# Fitting an antibody to ribosomal silencing factor RsfS

The binder covers a surface of RsfS, from Eubacteriales, where loops, strands and a helical stretch meet, mixing hydrophobic and charged side chains.

Target sequence: MEISERAKRIAEILDNKKAQDIVILKVADMTIISDYFVVASAPNVSHVQTLAEEVQLKLREEEGASPIRTEGEREGRWVVIDYGDVLVHIFHKEERGFYQLERLWKVEGNFYDYSAEHKEQ

Starting antibody Fv: VH: QVQLVQSGAEVKKPGASVKVSCKASGYTSKIQIDHWVRQAPGQGLEWMGRILLPFGLTKYAPRLQDRVTMTRDTSTSTVYMELSSLRSEDTAVYYCARDTILFFAFGYWGQGTTVTVSS VL: DVVMTQSPLSLPVTLGQPASISCKSSQSLKKSKGNTFRNWFQQRPGQSPRRLIYESSSRDSGVPDRFSGSGSGTDFTLKISRVEAEDVGVYYCMQMSKQDETFGQGTRLEIK

A model of the two together, with the target as the first chain:
């Protein structure tokens, strides 16, 4: 699976801030919404909000990139950050299990389990 | 079984606004795209825009983007399309259509809402 | 800005005979130019449109197998192997992309 450098970098940022269950889905052939989804979760609202802030801060600092739109930051249950080519989904742990984005979008060859491939010591 | 039920017909004067609703029932998918398409009398289909549910992320047709707004109310499974500064050429049947994301567009259509703009 | 041009615009057909509707885009719809999806719709008199074909060649649920779609690049085609009375209506091709979604002008199919 080919993975964009921006999608990989976002996954790394989330991982550095201890996001859980980080996955990358290549969706360019499945929808017009984006080329990649980067999906992660956290156990509480405060952590979800921190992850969303950190992604935005780092991409602004490193790439001069600002999102086209964000949703859900105030509630901290499901945050969506739209960069056009990458759509970032940061879930509260409870919402992640309910929506099961992977089940909806996963097909053979389009899925990368970032957290599994990048376990920390 | 999925159903999209739209609000009733509207008659408006030039310069007014209209807001058409589209309520979904029978859905199990949590993430969907709602599209709006209109059809003037005797004419073809014109795409107006889309909204990604439940997030509310929108994209509008360039020639309408200054006048169209799409919103949602996830608690009632309802999407709204509002068109402002109405003109006689906005007279049309307005359709909502939904995409279960796996099928890439327009798998389900509402019944249509007739909007008539006349003085 | 992608323009979708259908041919023919009017298609009288004898019952039981094949029909073919062509659609040409003003720009290539290949994946290398971004993700672009191609669909076909049927609108029977007095009804809402109905999807027939998505992703160039996949039939929607409940669509008879006498309908087929094909094509690549700028050209794609809807075929009906044997036209039936219920096939009367207007047929639209459609493209969708990140930038926009556009319909062809429609092909009106009638029984001779």
């Amino acid at each position: 699976m080919e993975i964009s450098e921006r999608a990989k970098r976002i996954a790394e940022i989330l991982d550095n801030k201890k996001a859980q269950d980080i996955v990358i889905l290549k969706v360019a052939d499945m929808t017009i919404i984006s080329d990649y989804f980067v999906v992660a979760s956290a156990p509480n609202v405060s952590h979800v909000q921190t992850l969303a802030e950190e992604v935005q801060l780092k991409l602004r600092e490193e790439e001069g990139a600002s999102p086209i739109r964000t949703e859900g930051e105030r509630e901290g249950r499901w945050v969506v950050i739209d960069y056009g080519d990458v759509l970032v989904h940061i879930f509260h742990k409870e919402e992640r299990g309910f929506y099961q984005l992977e089940r909806l979008w996963k097909v053979e060859g389009n899925f990368y389990d970032y957290s599994a491939e990048h376990k920390e010591q | 079984q999925v159903q999209l039920v739209q609000s009733g017909a509207e008659v408006k004067k030039p310069g007014a606004s209209v807001k058409v609703s589209c309520k979904a029932s029978g859905y199990t998918s949590k993430i969907q795209i709602d599209h709006w398409v209109r059809q003037a009398p005797g004419q073809g289909l014109e795409w107006m825009g889309r909204i990604l549910l439940p997030f509310g992320l929108t994209k509008y047709a360039p020639r309408l983007q200054d006048r169209v707004t799409m919103t949602r109310d996830t608690s009632t499974s309802t999407v709204y399309m509002e068109l402002s500064s109405l003109r006689s050429e906005d007279t049309a049947v307005y359709y909502c259509a939904r995409d279960t994301i796996l099928f890439f567009a327009f798998g389900y259509w509402g019944q249509g809402t007739t909007v008539t703009v006349s003085s | 800005d992608v323009v979708m041009t259908q041919s023919p615009l009017s298609l009288p057909v004898t019952l039981g005979q094949p029909a073919s509707i062509s659609c040409k885009s003003s720009q290539s719809l290949k994946k290398s130019k971004g993700n672009t999806f191609r669909n076909w719709f049927q609108q029977r008199p007095g009804q809402s449109p109905r999807r027939l074909i998505y992703e160039s060649s996949s039939r929607d649920s409940g669509v008879p197998d006498r309908f087929s779609g094909s094509g690549s690049g700028t050209d794609f085609t809807l075929k009906i192997s044997r036209v039936e009375a219920e096939d009367v209506g207007v047929y639209y091709c459609m493209q969708m992309s990140k930038q926009d979604e556009t319909f062809g002008q429609g092909t009106r199919l009638e029984i001779k």

Numbering is sequential along each chain. Every structure and every shift in binding is predicted, not measured.

## Candidate 1

Is heavy-chain I31L + G56N with light-chain M96D predicted to bind more strongly or more weakly than the start?

Result: More weakly. The changes sit in CDR-H1, CDR-H2 and CDR-L3. Neither design can be placed reliably on the target, so contacts cannot explain the drop. The start remains the running best.

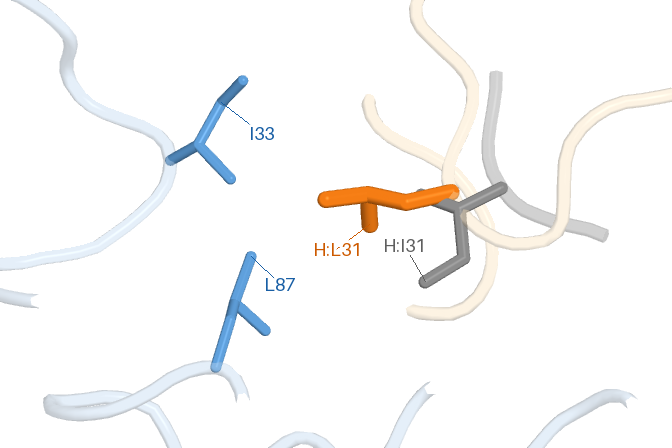
Heavy-chain I31L near target I33 and L87, with the old binder overlaid on the new pose (old side chain gray, new orange, target blue). Only one of the repeated predictions is pictured each time, with dashes for its possible hydrogen bonds; only those that persist from model to model count as bonds in the text.

## Candidate 2

Is heavy-chain F55I + L102R predicted to be deleterious to binding?

Result: No, highly advantageous, and both changes carry forward. A credible pose emerges: in CDR-H2, I55 rests against target strand residues E71, W78 and V80, while in CDR-H3, R102 meets target M30. Isoleucine may fit the strands better than a bulky ring, but neither change is tested alone.

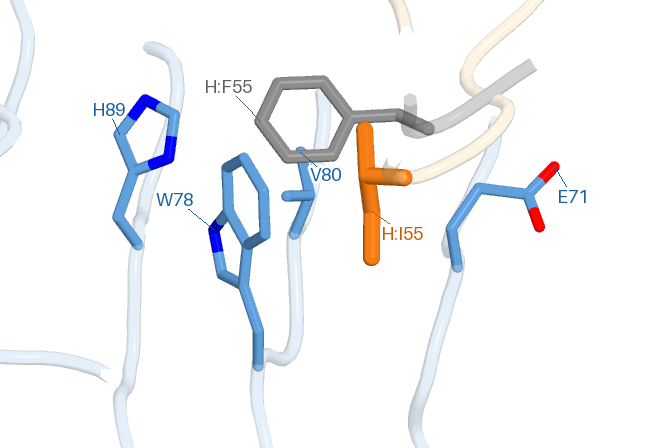
Heavy-chain F55I beside target E71, W78, V80 and H89.

## Candidate 3

Is heavy-chain L57R + I101P with light-chain K33R expected to harm binding?

Result: Yes, it is likely harmful. In CDR-H2, L57 lies across target R69, E71, V80 and L87. Arginine instead reaches target I68, the I33 backbone and D82, where it forms a salt bridge. The pose shifts, separating CDR-H1 from target F98 and Y99. Heavy-chain P101 keeps the contact with target W105, and light-chain residue 33 stays peripheral.

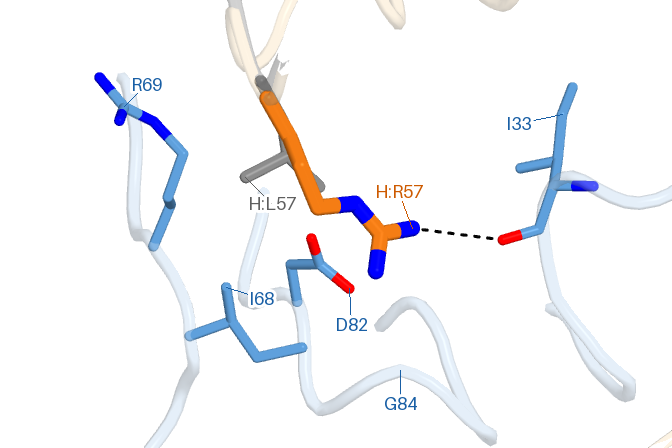
Heavy-chain L57R near target I33, I68 and D82, with the old binder overlaid on the new pose.

## Candidate 4

Does heavy-chain L57Y + R102E improve predicted binding?

Result: No, it worsens it. Tyrosine hydrogen-bonds to target D82 but leaves E71, and heavy-chain I55 loses target V80, perhaps crowded by the ring. Glutamate gives up arginine's contact with target M30, in a loop whose acidic residues may disfavor it.

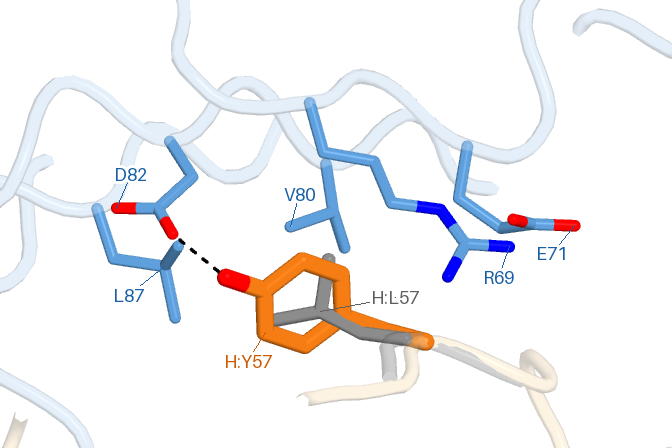
Heavy-chain L57Y among target R69, E71, V80, D82 and L87.

## Candidate 5

Is heavy-chain I101P + F104I with light-chain K98R a predicted improvement on the running best?

Result: Yes, a large one, and all three changes carry forward. In CDR-L3, arginine keeps lysine's salt bridge to target D35 and its contacts with S34 and G84, while also reaching D85. Its broad, positive tip plausibly suits these acidic loops.

Both CDR-H3 changes shed contacts, position 101 with target W105 and position 104 with target I32 and I33. Contacts therefore explain the gain incompletely, and no single change can take the credit.

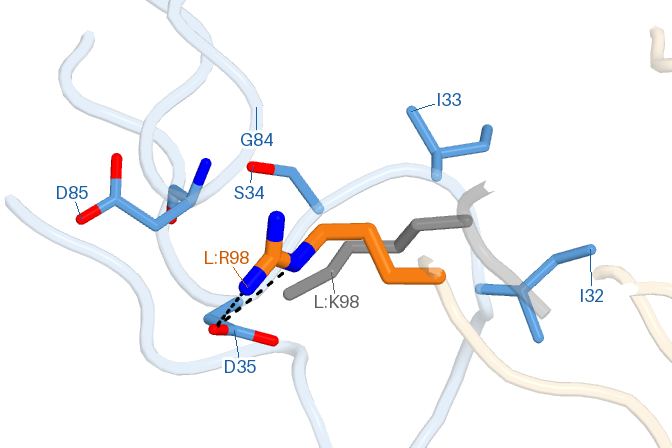
Light-chain K98R beside target S34, D35, G84 and D85.

## Candidate 6

Would heavy-chain P54Y + G56N with light-chain R98Q make a stronger or weaker binder?

Result: Much weaker, the prediction suggests. Neutral glutamine hydrogen-bonds to the target backbone at I33 and G84 but forfeits the D35 salt bridge. In CDR-H2, Y54 keeps target W78 and loses Y99. Heavy-chain N56 gains a backbone hydrogen bond with target R69, while its neighbor L57 slips off target E71 and V80. Either region could be responsible.

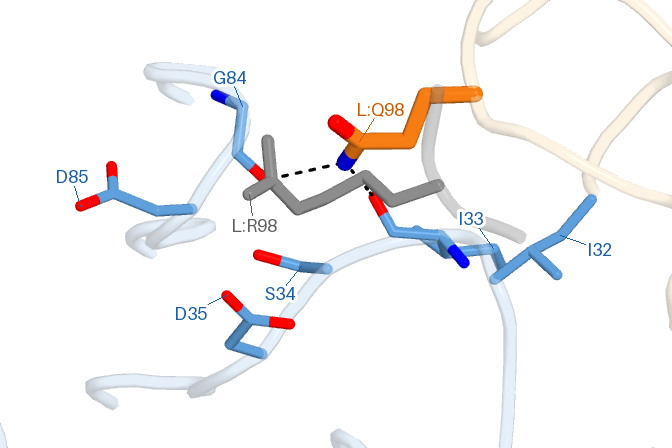
Light-chain R98Q beside target I33, D35 and G84.

## Candidate 7

Is heavy-chain K30M + F103L modelled as a stronger or weaker binder than the running best?

Result: Weaker. In CDR-H1, methionine still lies against target F98 and Y99 but cannot donate lysine's hydrogen bond to the F98 backbone. In CDR-H3, phenylalanine spans target helix residues L104 and W105, whereas the smaller leucine reaches only W105.

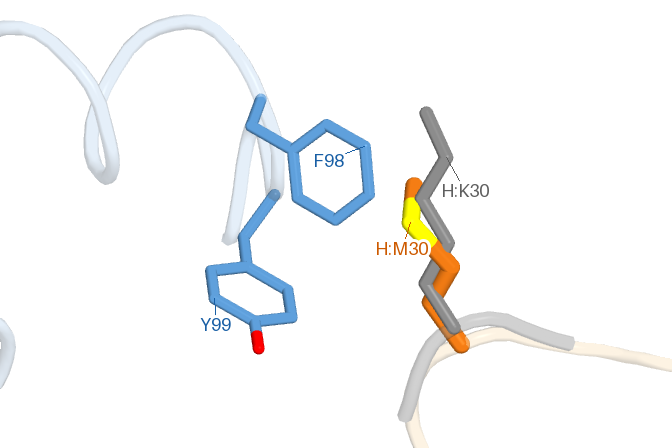
Heavy-chain K30M beside target F98 and Y99.

## Candidate 8

Is heavy-chain L57R + T100P with light-chain F37Y predicted to be deleterious to binding?

Result: Yes, severely. Arginine again trades leucine's strand packing for a salt bridge to target D82, and the binder moves. In CDR-L1, tyrosine gains a hydrogen bond to the target T31 backbone but loses D29 and M30. Heavy-chain position 100 has no stable contact before or after, though proline could reshape CDR-H3.

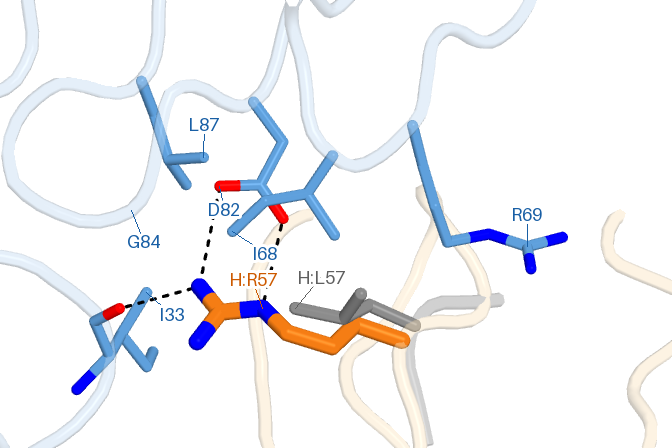
Heavy-chain L57R near target I33, D82 and L87, with the old binder overlaid on the new pose.

## Candidate 9

Is heavy-chain L52E + F103P with light-chain R98G expected to harm binding?

Result: Yes, greatly. No reliable pose remains, so only the old contacts offer clues. Glycine removes the side chain that pairs with target D35, and proline replaces the ring on target L104 and W105. Glutamate adds charge where leucine grazes the target's hydrophobic I33.

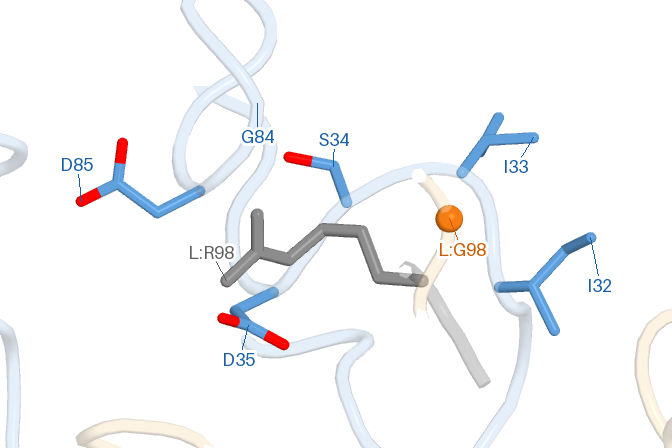
Light-chain R98G with target S34, D35, G84 and D85.

## Candidate 10

Does heavy-chain L57R + F103I with light-chain F37L improve computed binding?

Result: No, it makes it far worse. Arginine pairs with target D82 in another displaced pose. Heavy-chain I103 touches target T31 and W105 but misses L104. Light-chain L37 loses phenylalanine's whole footprint on target D29 through I32, suggesting that this loop favors a broad ring, although the displacement may contribute.

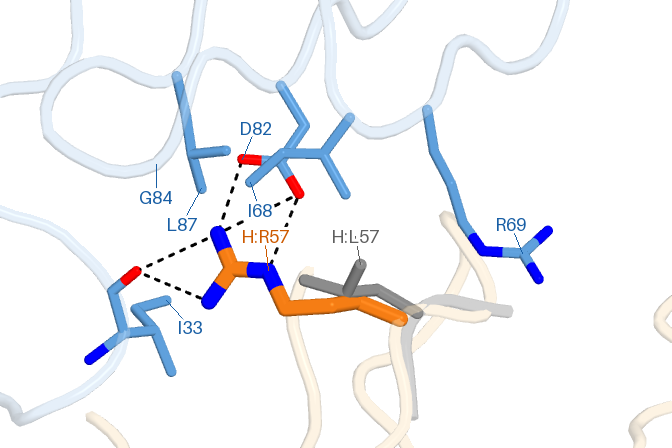
Heavy-chain L57R near target I33, R69 and D82, with the old binder overlaid on the new pose.

## Candidate 11

Is heavy-chain R50N with light-chain R98Q predicted to improve on the running best?

Result: No, it is a large step backward. Shortening R50 in CDR-H2 removes its contact with target I33. Glutamine replaces the salt bridge to target D35, and the surrounding packing, with a hydrogen bond to the G84 backbone. Every candidate lacking this light-chain charge fares much worse, though always alongside other changes.

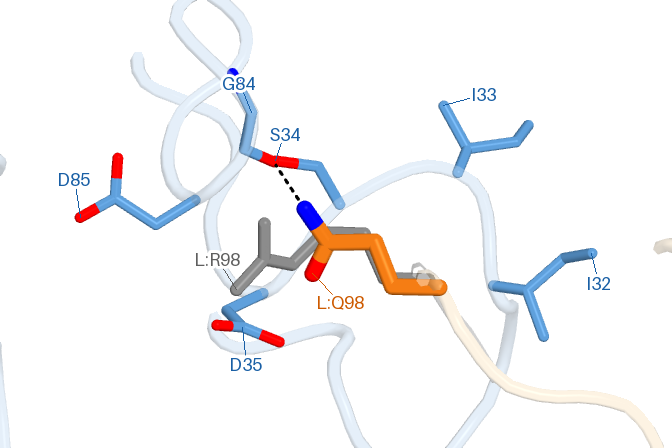
Light-chain R98Q near target D35, G84 and D85.

## Candidate 12

Would heavy-chain K30M with light-chain N35V strengthen or weaken predicted binding?

Result: Neither; it seems equivalent, and the running best stays. Methionine again keeps its packing but drops the hydrogen bond to target F98. In CDR-L1, valine settles against target A28 and D29, which asparagine only brushes. Unless valine is compensating, the lost bond matters little, making heavy-chain F103L the likelier cost in candidate 7.

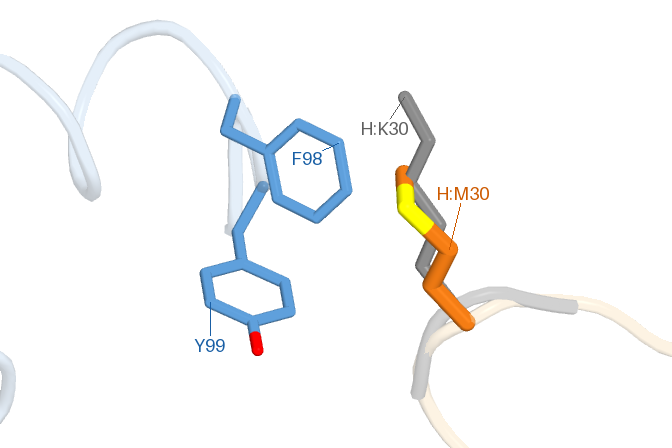
Heavy-chain K30M next to target F98 and Y99.

## Candidate 13

Is heavy-chain L57I + T58S predicted to be a stronger or weaker binder than the running best?

Result: Weaker. Isoleucine, branching closer to the backbone, picks up target T70 but loses D82 and L87. Serine keeps a hydroxyl yet loses threonine's hydrogen bond to target R69. This stretch of CDR-H2 appears sensitive to shape even when its chemistry is conserved.

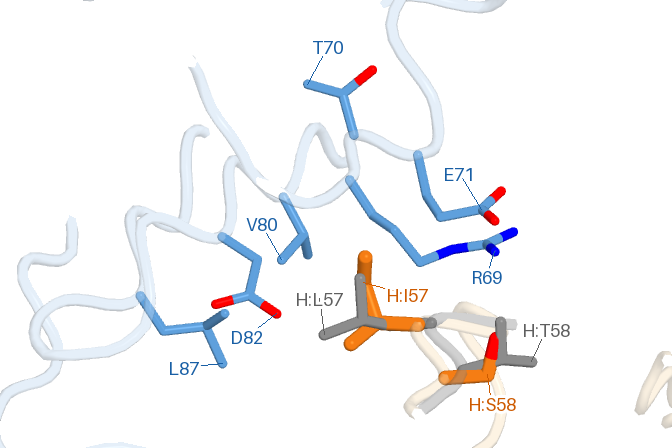
Heavy-chain L57I + T58S near target R69, T70, D82 and L87.

## Candidate 14

Is heavy-chain R50G + I55F deleterious to modelled binding?

Result: Yes, strongly. The binder's placement becomes uncertain. Glycine removes the side chain resting on target I33, and phenylalanine replaces the isoleucine on target E71, W78 and V80. No design with heavy-chain F55 has a dependable pose, which hints at a poor fit, though R50G may share the blame.

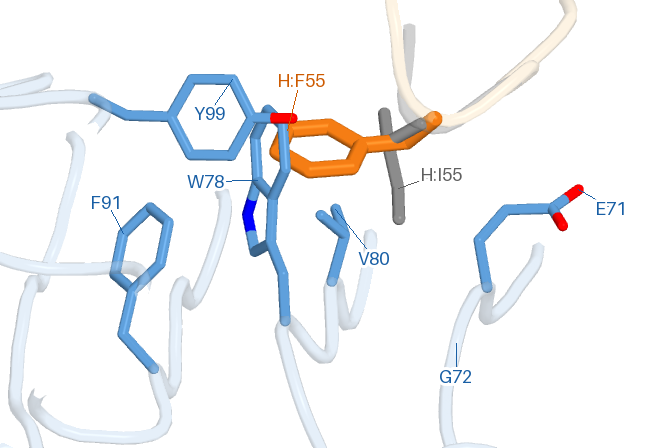
Heavy-chain I55F near target E71, W78 and V80, with the variant overlaid on the earlier pose.

## Candidate 15

Is heavy-chain I31F with light-chain N35T expected to harm binding?

Result: No, it is likely neutral, and neither change is kept. Phenylalanine retains target W78 and L101 while exchanging Y99 and L104 for I33 and W105. Threonine adds hydrogen bonds to target D29 and the A28 backbone. Meanwhile, heavy-chain I55 and L57 lose some strand contacts, possibly cancelling any gain.

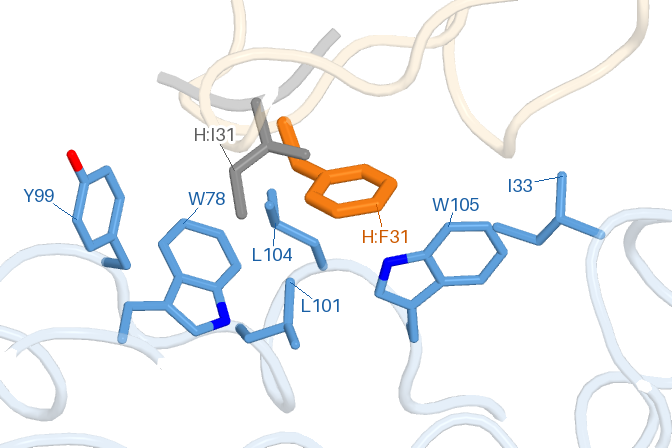
Heavy-chain I31F among target I33, W78, Y99, L101, L104 and W105.

## Candidate 16

Does heavy-chain F103D with light-chain G34F + N35D improve predicted binding?

Result: No, it weakens it. Heavy-chain D103 abandons target L104 and W105, a hydrophobic patch probably ill suited to a short, charged side chain. Neither new light-chain residue finds a lasting contact, and nearby light-chain F37 loses target D29 and M30, perhaps because the added CDR-L1 aspartate repels D29.

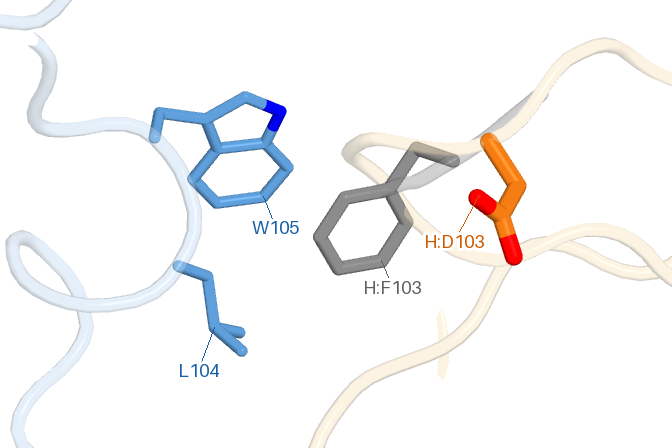
Heavy-chain F103D beside target L104 and W105.

## Candidate 17

Is heavy-chain L57R + F103I with light-chain F37Y a predicted improvement on the running best?

Result: No, a major step backward. Arginine again swaps strand packing for target D82 and the I33 backbone, and the pose moves. Heavy-chain I103 leaves the target helix. Tyrosine retains target M30 through I32 and hydrogen-bonds to the T31 backbone, apparently too little to offset the losses.

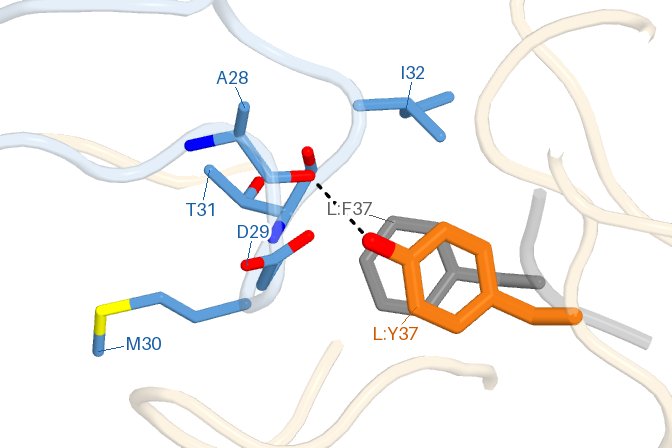
Light-chain F37Y along target A28 through I32.

## The overall best

Candidate 5 is the best design, predicted to bind far better than the start. It carries heavy-chain F55I + I101P + L102R + F104I and light-chain K98R.

Final sequence: VH: QVQLVQSGAEVKKPGASVKVSCKASGYTSKIQIDHWVRQAPGQGLEWMGRILLPIGLTKYAPRLQDRVTMTRDTSTSTVYMELSSLRSEDTAVYYCARDTPRFIAFGYWGQGTTVTVSS VL: DVVMTQSPLSLPVTLGQPASISCKSSQSLKKSKGNTFRNWFQQRPGQSPRRLIYESSSRDSGVPDRFSGSGSGTDFTLKISRVEAEDVGVYYCMQMSRQDETFGQGTRLEIK

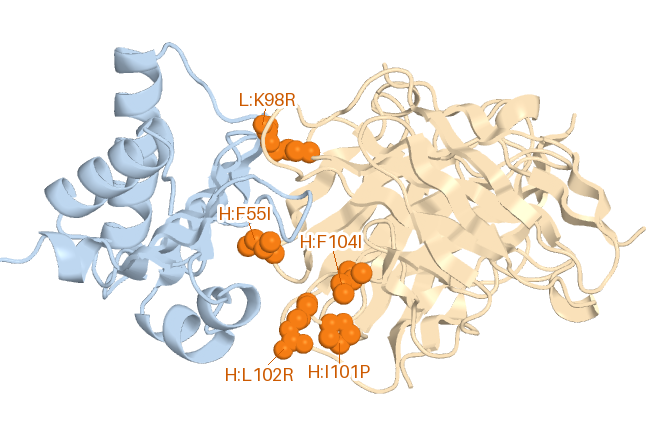
The final complex, with the target pale blue, the binder pale orange and side chains that differ from the start as orange spheres.

## What RsfS wants from a binder

Because the changes come in groups, each positional preference is an inference.

On the target's strands, the predictions favor aliphatic heavy-chain I55 and L57, with T58 hydrogen-bonding to target R69. On the helix, they favor the ring of heavy-chain F103 over target L104 and W105. Heavy-chain K30 and I31 also cover the helical region but appear to tolerate methionine and phenylalanine, respectively.

On the target's loops, the predictions favor a positive charge at light-chain 98, arginine in the best design, facing target D35 and D85. Light-chain F37 supplies a ring along target D29 through I32, and heavy-chain R50 a long side chain against target I33.

The predictions disfavor candidates that neutralize light-chain 98, shorten heavy-chain 50, put phenylalanine at heavy-chain 55 or remove it from heavy-chain 103. They also argue against heavy-chain L57R: every candidate carrying it gains a salt bridge, yet loses strand packing, shifts its pose and fares worse.